What a nanobody needs in order to hold the A/B barrel protein of Rhizoctonia solani

The target is a stress-response A/B barrel domain-containing protein from Rhizoctonia solani, a fungus that causes disease in many crop plants. The sequence used here may be a single domain of it.

Target sequence: MIIHFVLFKLKSQPGATQEQLDEFKKSARREIADALGKVPGPFVPMQFGAPLLTERTKDYDFALFARFKDRTALDAYAVSDEHTSVVNNVIRPRTELEETIDYDLEIPDDTW

The binder is a nanobody, a single antibody domain that reaches its target mostly through three loops, CDR1, CDR2 and CDR3. Residues are numbered sequentially along each chain as shown, not by an antibody numbering scheme.

Starting nanobody: EVQLVESGGGLVQAGGSLRLSCVASGITGGLLWMAWYRQPPGNERDWVATIAKSNIDYADSVKGRFTVSRDNAKNTLYLQMNSLEPEDTATYYCWDEFRKIWGQGTLVTVSS

Backbone model:
């Protein structure tokens, strides 16, 4: 199976207090997770998270983890209208999109 | 190796038009999800337009003046720029959203 692992940098707001910035980022994570979670492609629901240790993240502060059956499923998801619409309308306004790390790896299927 | 090469930049008077091209080499599967960015002198790189499978989106500052298109038979992305303003002066970059590759850039200068 394919693991689709993505790290985002959420945007900063010039002139915001730390409390305002924390609330903006919390809202951004929720909005991105809700919108991407509706996009078909992964064979189980996508998972999202904020970092446990912020000082070790090199300013990356939001992650997703998704599972695809194979490379064809991942590539079809990546270019789908549902996915690219979420990227432009939800993700781009809330992230430094050009800084995004997209790390895709093949692992054995689970054998439970 | 995949490479993106922009061309068509130059000096133009305000109100004029230019068409930029971005030719991709070393690709398989076509130009699936592409963008134009621009970097004004002394500023950060700004998003201009995106073209995906069916979705086409523009930054508010260029809507109605710029048109993105592609020709997959030639592996070429286009940006038609009309009604140019001095504020459109920038280096314009082609970006492959799917393959995460930048072009070299082409300079557009709009004079008053």
């Amino acid at each position: 199976m394919i693991i689709h692992f993505v790290l985002f940098k959420l945007k900063s707001q010039p002139g915001a207090t730390q409390e305002q910035l924390d609330e903006f980022k919390k809202s951004a994570r929720r909005e991105i997770a809700d919108a991407l979670g509706k996009v078909p492609g992964p064979f189980v629901p996508m998972q999202f998270g904020a970092p446990l240790l912020t000082e070790r993240t090199k300013d990356y502060d939001f992650a997703l983890f998704a599972r695809f059956k194979d490379r064809t499923a991942l590539d079809a998801y990546a270019v789908s209208d549902e996915h690219t619409s979420v990227v432009n309308n939800v993700i781009r306004p809330r992230t430094e999109l050009e800084e995004t790390i997209d790390y895709d790896l093949e692992i054995p299927d689970d054998t439970w | 190796e995949v490479q993106l090469v922009e061309s068509g930049g130059g000096l133009v008077q305000a109100g004029g038009s230019l068409r930029l091209s971005c030719v991709a080499s070393g690709i398989t599967g076509g130009l699936l999800w592409m963008a134009w960015y621009r970097q004004p002198p002394g500023n950060e790189r700004d998003w201009v337009a995106t073209i995906a499978k069916s979705n086409i989106d523009y930054a508010d500052s260029v809507k109605g003046r710029f048109t993105v298109s592609r020709d997959n038979a030639k592996n070429t992305l286009y940006l038609q720029m009309n009604s140019l303003e001095p504020e459109d002066t920038a280096t314009y970059y082609c970006w492959d959203e799917f393959r995460k590759i930048w072009g070299q850039g082409t300079l557009v200068t709009v004079s008053s």

The site is mostly helical. A78, V79, V87 and L97 offer apolar surface, while D81, T84, S85, N88 and N89 are polar. R92 brings a positive charge, E98 and D102 bring negative ones, and T100 sits in a loop. On the starting nanobody, CDR1 places L32 on V79 and W33 on H83, T84 and V87. CDR2 lies along D81, T84 and N88, with S54 and N55 hydrogen-bonded to D81. CDR3 contributes E97, which pairs with R92, and F98, which sits on D75, A78 and V79. Framework residues Y37, W47 and W102 add contacts around R92 and E98.

Nothing here has been measured: the structures and the effects alike are computed by a structural model, so they are likely but unverified.

The first mutant is E97V, in CDR3. In the starting nanobody, E97 forms a salt bridge with the target's R92, and valine replaces that acid with a short, apolar side chain. Predicted affinity decreases sharply, and the starting nanobody remains the current lead. The model no longer finds a reliable way to place the nanobody on the target. Probably the lost charge pairing is not repaid, since valine has nothing to offer R92 in its place.

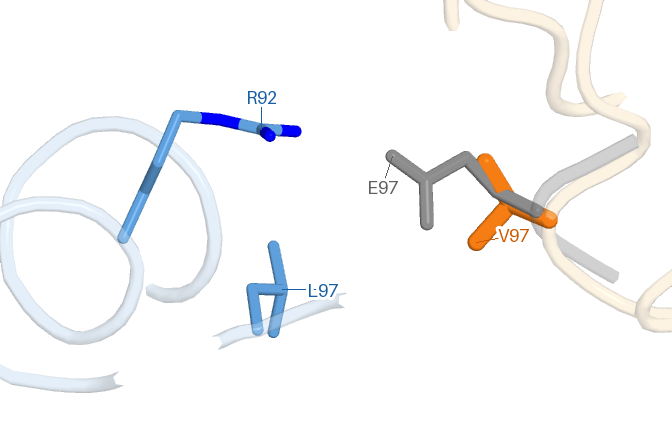
E97V laid onto the earlier design's pose, with the old side chain in gray, the new one in orange and the target's R92 and L97 in blue. Throughout, dashed lines are the polar contacts of just the one model drawn; the discussion ignores those that don't recur across predictions.

The same position is changed again in E97I. The residue given up is still the acid that pairs with the target's R92, but isoleucine is larger than valine and offers more apolar surface. This substitution is also predicted to be strongly deleterious, so the current lead stays as it was. Again there is no dependable bound arrangement to read contacts from. The likely reason is the same: the charge is gone, and a somewhat bigger aliphatic group does not make up for it.

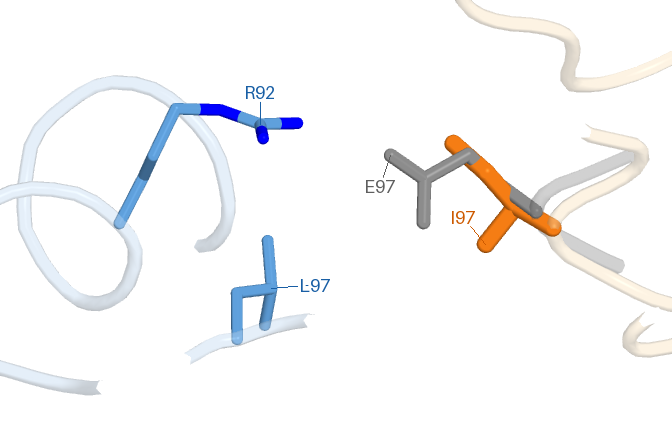
E97I laid onto the earlier design's pose, with the target's R92 and L97.

A52G moves to CDR2. A52 is a small residue resting against the target's T84, and glycine removes its only side-chain carbon. The substitution is expected to reduce affinity by a wide margin, and it is not kept. The predicted complex loses its definition, so no new contacts can be described. Glycine gives up the contact with T84 and also makes the loop more flexible, and either could plausibly contribute.

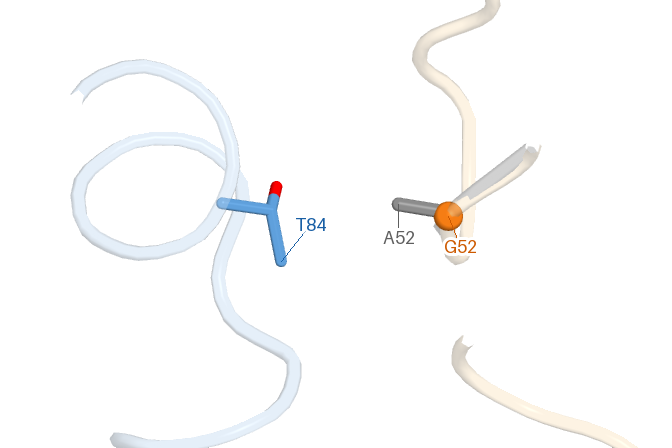
A52G laid onto the earlier design's pose, with the target's T84.

L32F is a CDR1 substitution. L32 packs against the target's V79, and phenylalanine keeps the position apolar while making it bulkier and aromatic. The predicted effect is negative, though not drastic, and the current lead is unchanged. F32 still packs on V79, so the listed contact survives. A larger ring may simply fit less comfortably here, but the contacts do not show why the mutant falls behind.

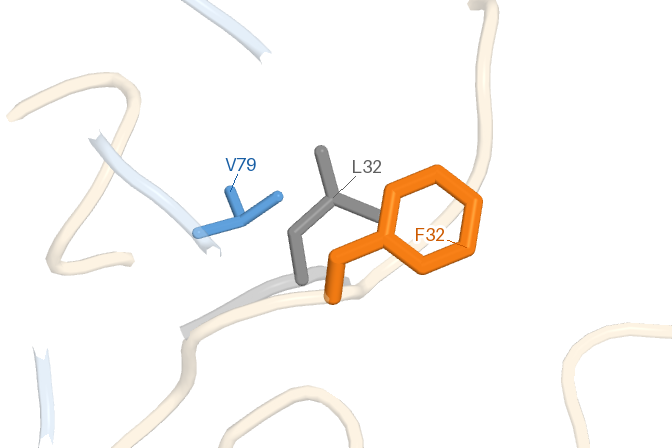
L32F, with the target's V79.

T50S is a subtle change in CDR2. T50 packs on the target's N88 and hydrogen-bonds to R92. Serine keeps the hydroxyl group and drops the methyl. Despite that small difference, predicted affinity decreases steeply, and T50 stays. The model cannot settle on a binding arrangement for the serine version. Because the hydroxyl is still present, the inference is that the methyl matters, perhaps through its packing on N88.

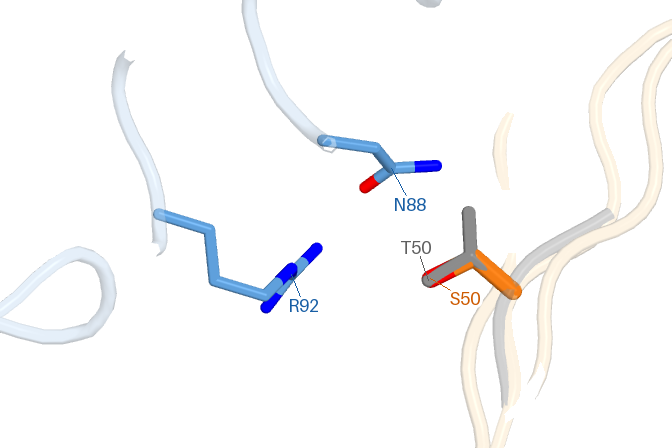
T50S laid onto the earlier design's pose, with the target's N88 and R92.

K100G is in CDR3. K100 makes only a light approach to the target's D102, so on contacts alone the lysine looks expendable. Glycine removes the whole side chain, charge included. The substitution is predicted to be highly deleterious, and the current lead does not change. The bound pose becomes unreliable. A plausible reading is that the positive charge helps near the acidic D102 even without close contact, and that glycine also loosens the loop.

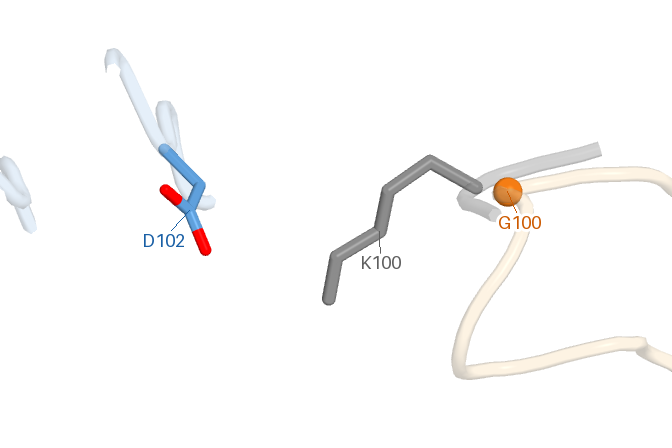
K100G, with the target's D102.

W33Y returns to CDR1. W33 is a large aromatic residue packed on the target's H83, T84 and V87, and tyrosine is a smaller aromatic that carries a hydroxyl group. This mutant is expected to reduce affinity clearly, so tryptophan remains. Y33 now packs on A78, V79 and T84, having left H83 and V87. Elsewhere, the binder's E97 loses its salt bridge with R92, F98 loses A78 and W102 loses E98. The polar hydroxyl may sit poorly on this largely apolar patch, and the disturbance extends well beyond position 33.

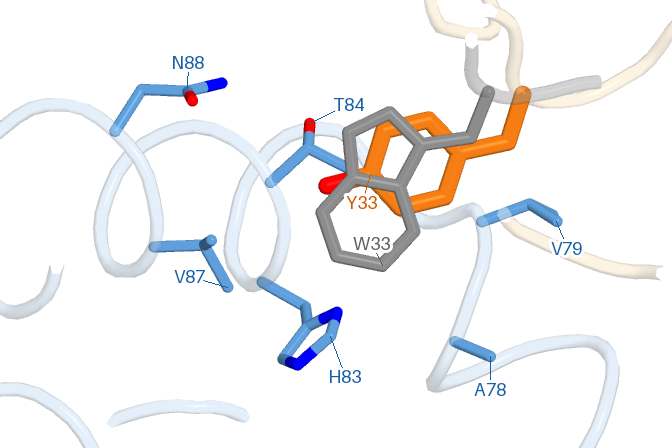
W33Y, with the target's A78, V79, H83, T84, V87 and N88.

E97F goes back to the CDR3 acid that forms the salt bridge with the target's R92. Phenylalanine removes the charge, as valine and isoleucine did, but brings a large aromatic ring. Here predicted affinity increases, and E97F becomes the current lead. F97 packs on the target's L97. T50 now hydrogen-bonds to N88, K100 to the backbone of T100, and W102 to E98. In exchange, L32 loses its packing on V79, and Y37 loses its hydrogen bonds to R92 and E98. The probable difference from valine and isoleucine is the broad aromatic surface, which can replace a charge contact with an apolar one.

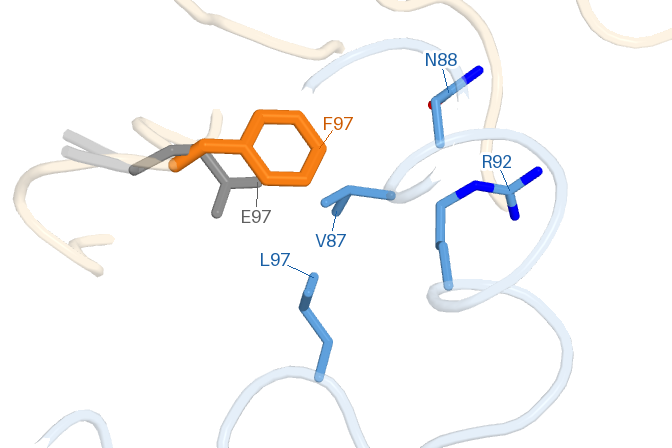
E97F, with the target's V87, N88, R92 and L97.

D57L is made on that new lead. D57, in CDR2, now only brushes the target's N88 and N89, and leucine exchanges its acid group for an apolar side chain of similar size. The predicted effect is strongly negative, and D57 is retained. No trustworthy pose comes out of the model. An apolar leucine facing two asparagines is a poor match in polarity, which is a reasonable explanation even though D57 itself makes little contact.

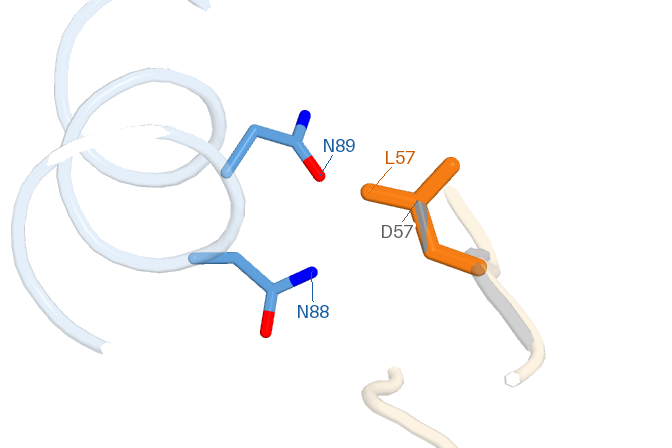
D57L laid onto the earlier design's pose, with the target's N88 and N89.

F98M concerns the CDR3 residue that packs on the target's A78 and V79. Methionine is also apolar, but flexible and not aromatic. The substitution is predicted to be roughly neutral, so it is not carried forward and F98 remains. M98 packs on D75, A78 and V79. L32 regains V79 and Y37 regains its contacts with E98, while T50 loses both its packing on N88 and its hydrogen bond there, and K100 loses its hydrogen bond to the backbone of T100. Gains and losses appear to balance, and the spot seems to accept either large apolar side chain.

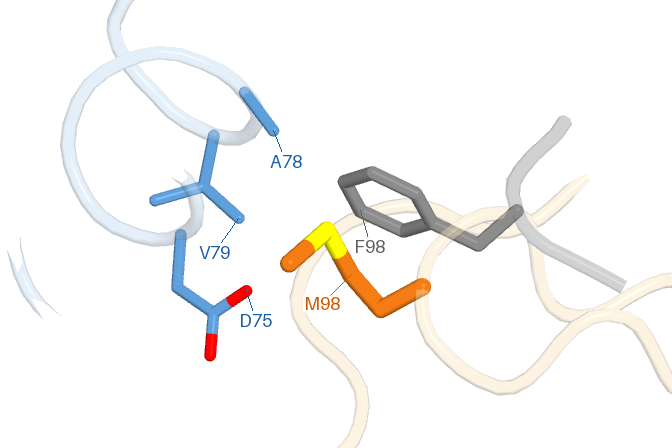
F98M, with the target's D75, A78 and V79.

A52P tests the small CDR2 residue that rests on the target's T84 a second time. Where glycine made the loop looser, proline makes it stiffer and adds some bulk. Predicted affinity drops heavily, and the current lead keeps its alanine. The complex is again poorly defined. Proline restricts the backbone, and the loop probably cannot keep its shape around it. Together with the glycine result, this suggests that alanine suits the position closely.

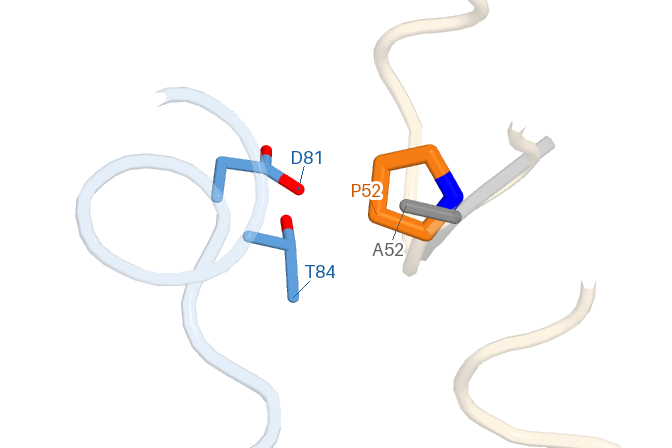
A52P, with the target's D81 and T84.

W33F changes the CDR1 aromatic that packs on the target's H83, T84 and V87. Phenylalanine is smaller than tryptophan and, unlike tyrosine, has no hydroxyl group. This substitution is expected to enhance affinity by a large amount, and the current lead now carries W33F/E97F. F33 keeps T84 and V87 and gives up H83. F97 gains packing on V87 and R92, and K100 packs on T100, although it loses its hydrogen bond to that residue's backbone. W47 loses N88. A smaller, fully apolar ring may leave room for F97 to settle more fully onto the target.

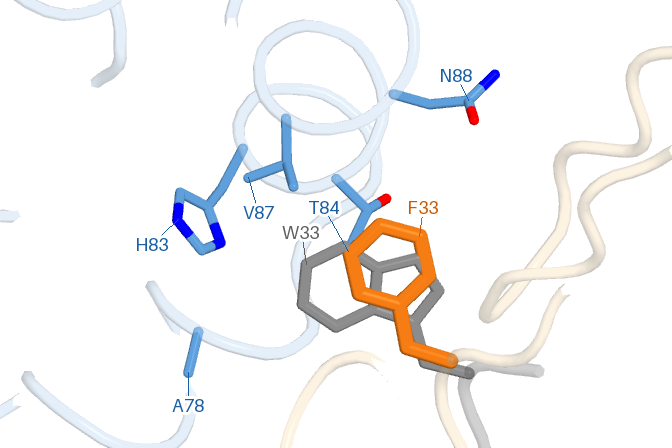
W33F, with the target's A78, H83, T84, V87 and N88.

K100L revisits the CDR3 lysine. In the current lead, K100 packs on the target's T100 and forms a salt bridge with D102. Leucine is apolar and cannot make that charge pairing. The mutant is predicted to be deleterious to a moderate degree, and lysine stays. L100 still packs on T100, and W102 gains packing on the target's L97, but the salt bridge is gone. Losing a positive charge beside an acid is the likely cost.

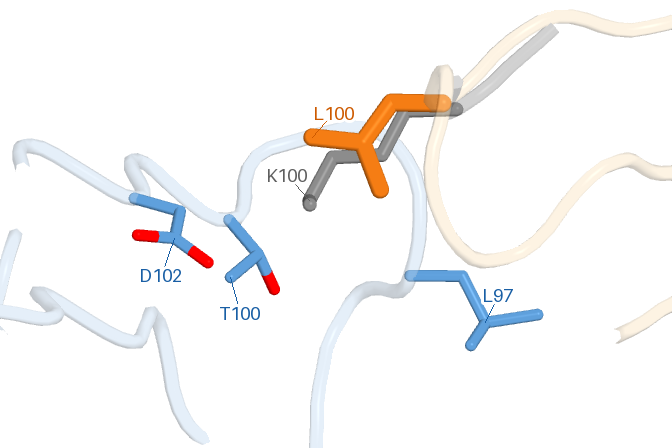
K100L, with the target's L97, T100 and D102.

F97V replaces the CDR3 phenylalanine that came in earlier. F97 packs on the target's V87, R92 and L97, and valine is apolar too, but much smaller and without a ring. It is expected to reduce affinity, and F97 is kept. V97 makes only slight contact with V87 and L97 and none with R92, while K100 picks up packing on E98. Valine is probably too small to cover the surface that the ring covers.

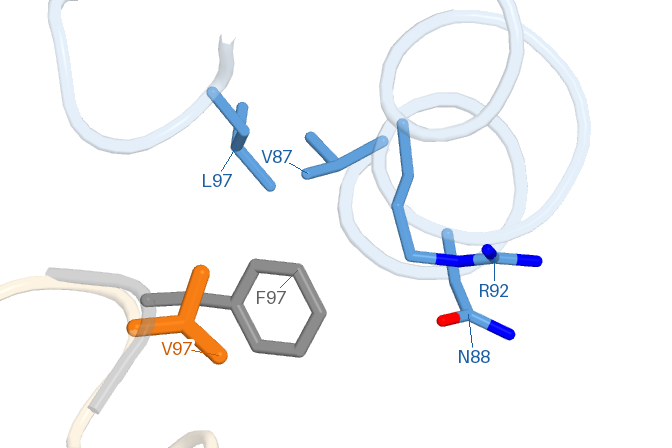
F97V, with the target's V87, N88, R92 and L97.

F33Y adds a single hydroxyl group to the CDR1 ring that packs on the target's T84 and V87. Size and aromaticity are otherwise nearly the same. The predicted effect is negative and large, so the current lead stands. The model loses its grip on how the two proteins fit together. As the hydroxyl is the main difference, a polar group buried against this patch is the likely problem, which agrees with the weaker prediction for W33Y.

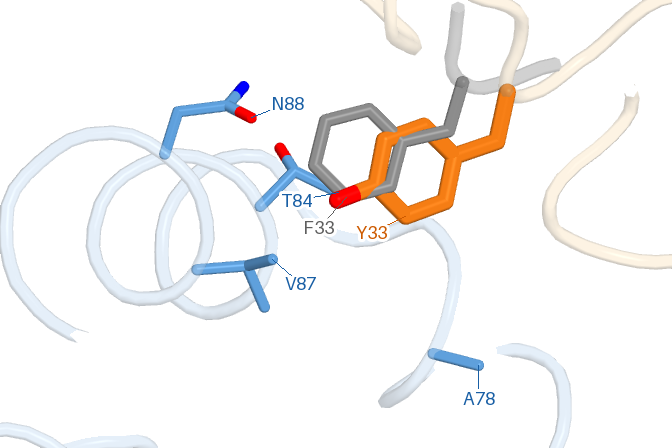
F33Y, with the target's A78, T84, V87 and N88.

K53H is in CDR2. K53 makes only faint contact with the target's V79 and D81. Histidine is shorter, carries a ring and is usually uncharged at neutral pH. Predicted affinity decreases markedly, and K53 is retained. No firm pose results. Weaker charge near D81 could contribute, but contacts this slight do not really account for so large an effect.

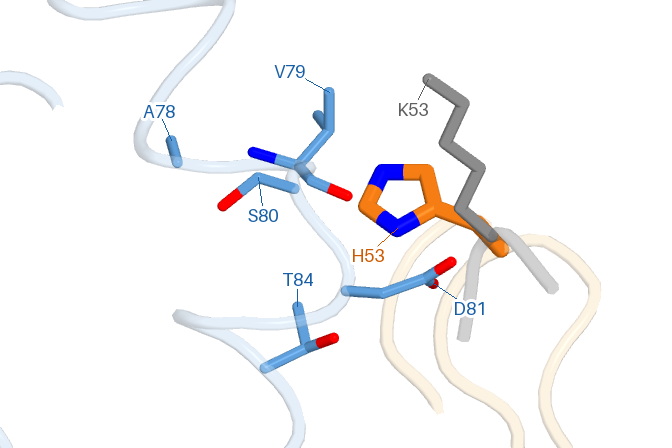
K53H laid onto the earlier design's pose, with the target's A78, V79, S80, D81 and T84.

F33H puts a polar ring in place of the apolar one that packs on the target's T84 and V87. Histidine is still aromatic, but smaller and able to hydrogen-bond. The substitution is predicted to be severely deleterious, and F33 stays. The binding arrangement is no longer well determined. Polarity again looks like the likely fault, as it does with tyrosine.

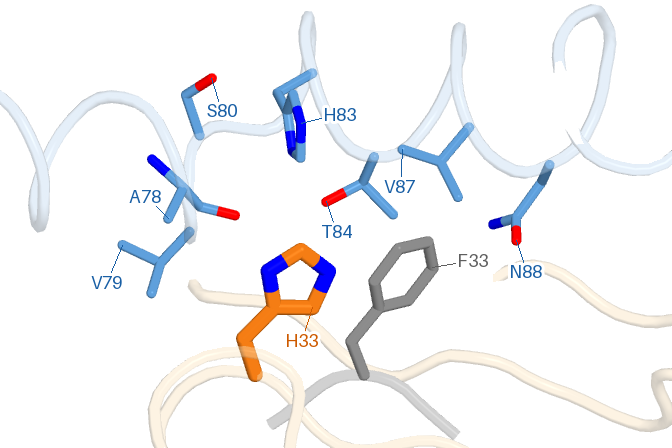
F33H, with the target's A78, V79, S80, H83, T84, V87 and N88.

K53R keeps the positive charge at the CDR2 position that lies close to the target's V79 and D81, on a longer and bulkier side chain. It too is expected to reduce affinity greatly, and lysine remains. R53 packs on V79, but W95 loses its packing on the target's L97 and F97 loses R92. Charge alone is evidently not enough for the model here. The added bulk may shift the neighbours, though the contacts leave much of the drop unexplained.

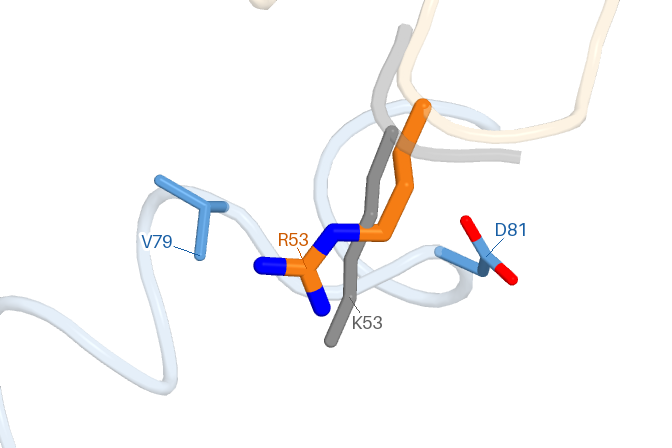
K53R, with the target's V79 and D81.

The overall best is therefore the starting nanobody with W33F/E97F, whose predicted affinity is far above that of the starting sequence and whose predicted interface is confident.

Final nanobody: EVQLVESGGGLVQAGGSLRLSCVASGITGGLLFMAWYRQPPGNERDWVATIAKSNIDYADSVKGRFTVSRDNAKNTLYLQMNSLEPEDTATYYCWDFFRKIWGQGTLVTVSS

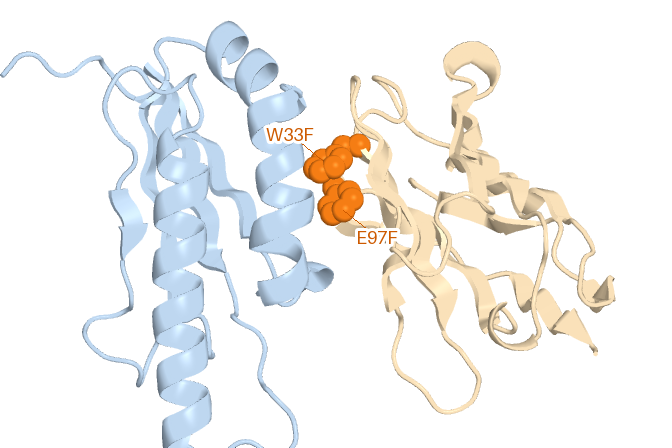
The whole final complex, with the target in pale blue, the binder in pale orange and the side chains that differ from the start shown as orange spheres.

Taken together, the predictions favor a binder that sets aromatic side chains on the apolar part of this site and keeps its polar and charged groups at the edges. Position 33 wants a phenylalanine on T84 and V87. Tryptophan is workable but predicted to be weaker, and tyrosine and histidine are best avoided. Position 97 wants a phenylalanine across V87, R92 and L97. The original glutamate can pair with R92, but valine and isoleucine give up that charge without supplying enough surface. Position 98 needs a large apolar side chain against A78 and V79, and phenylalanine and methionine look about equal there.

In CDR2 the model tolerates very little. A52 should stay small but not become glycine, and proline should be avoided. T50 is best left as threonine beside N88, since even serine is predicted to do badly. D57 should not become leucine next to N88 and N89. K53 is best kept as lysine, although the reason is unclear. S54 and N55 hold D81 in the final model, but neither was varied, so their importance is only inferred from their contacts.

Near the target's acidic D102, position 100 favors lysine. Leucine loses the salt bridge, and glycine loses the whole side chain. L32 is better left as leucine than enlarged to phenylalanine, though that was tried only on the starting nanobody. The general lesson is to match apolar rings to V87 and L97, keep a positive charge near D102, and be wary of even small changes in CDR2, bearing in mind that all of this still awaits an experiment.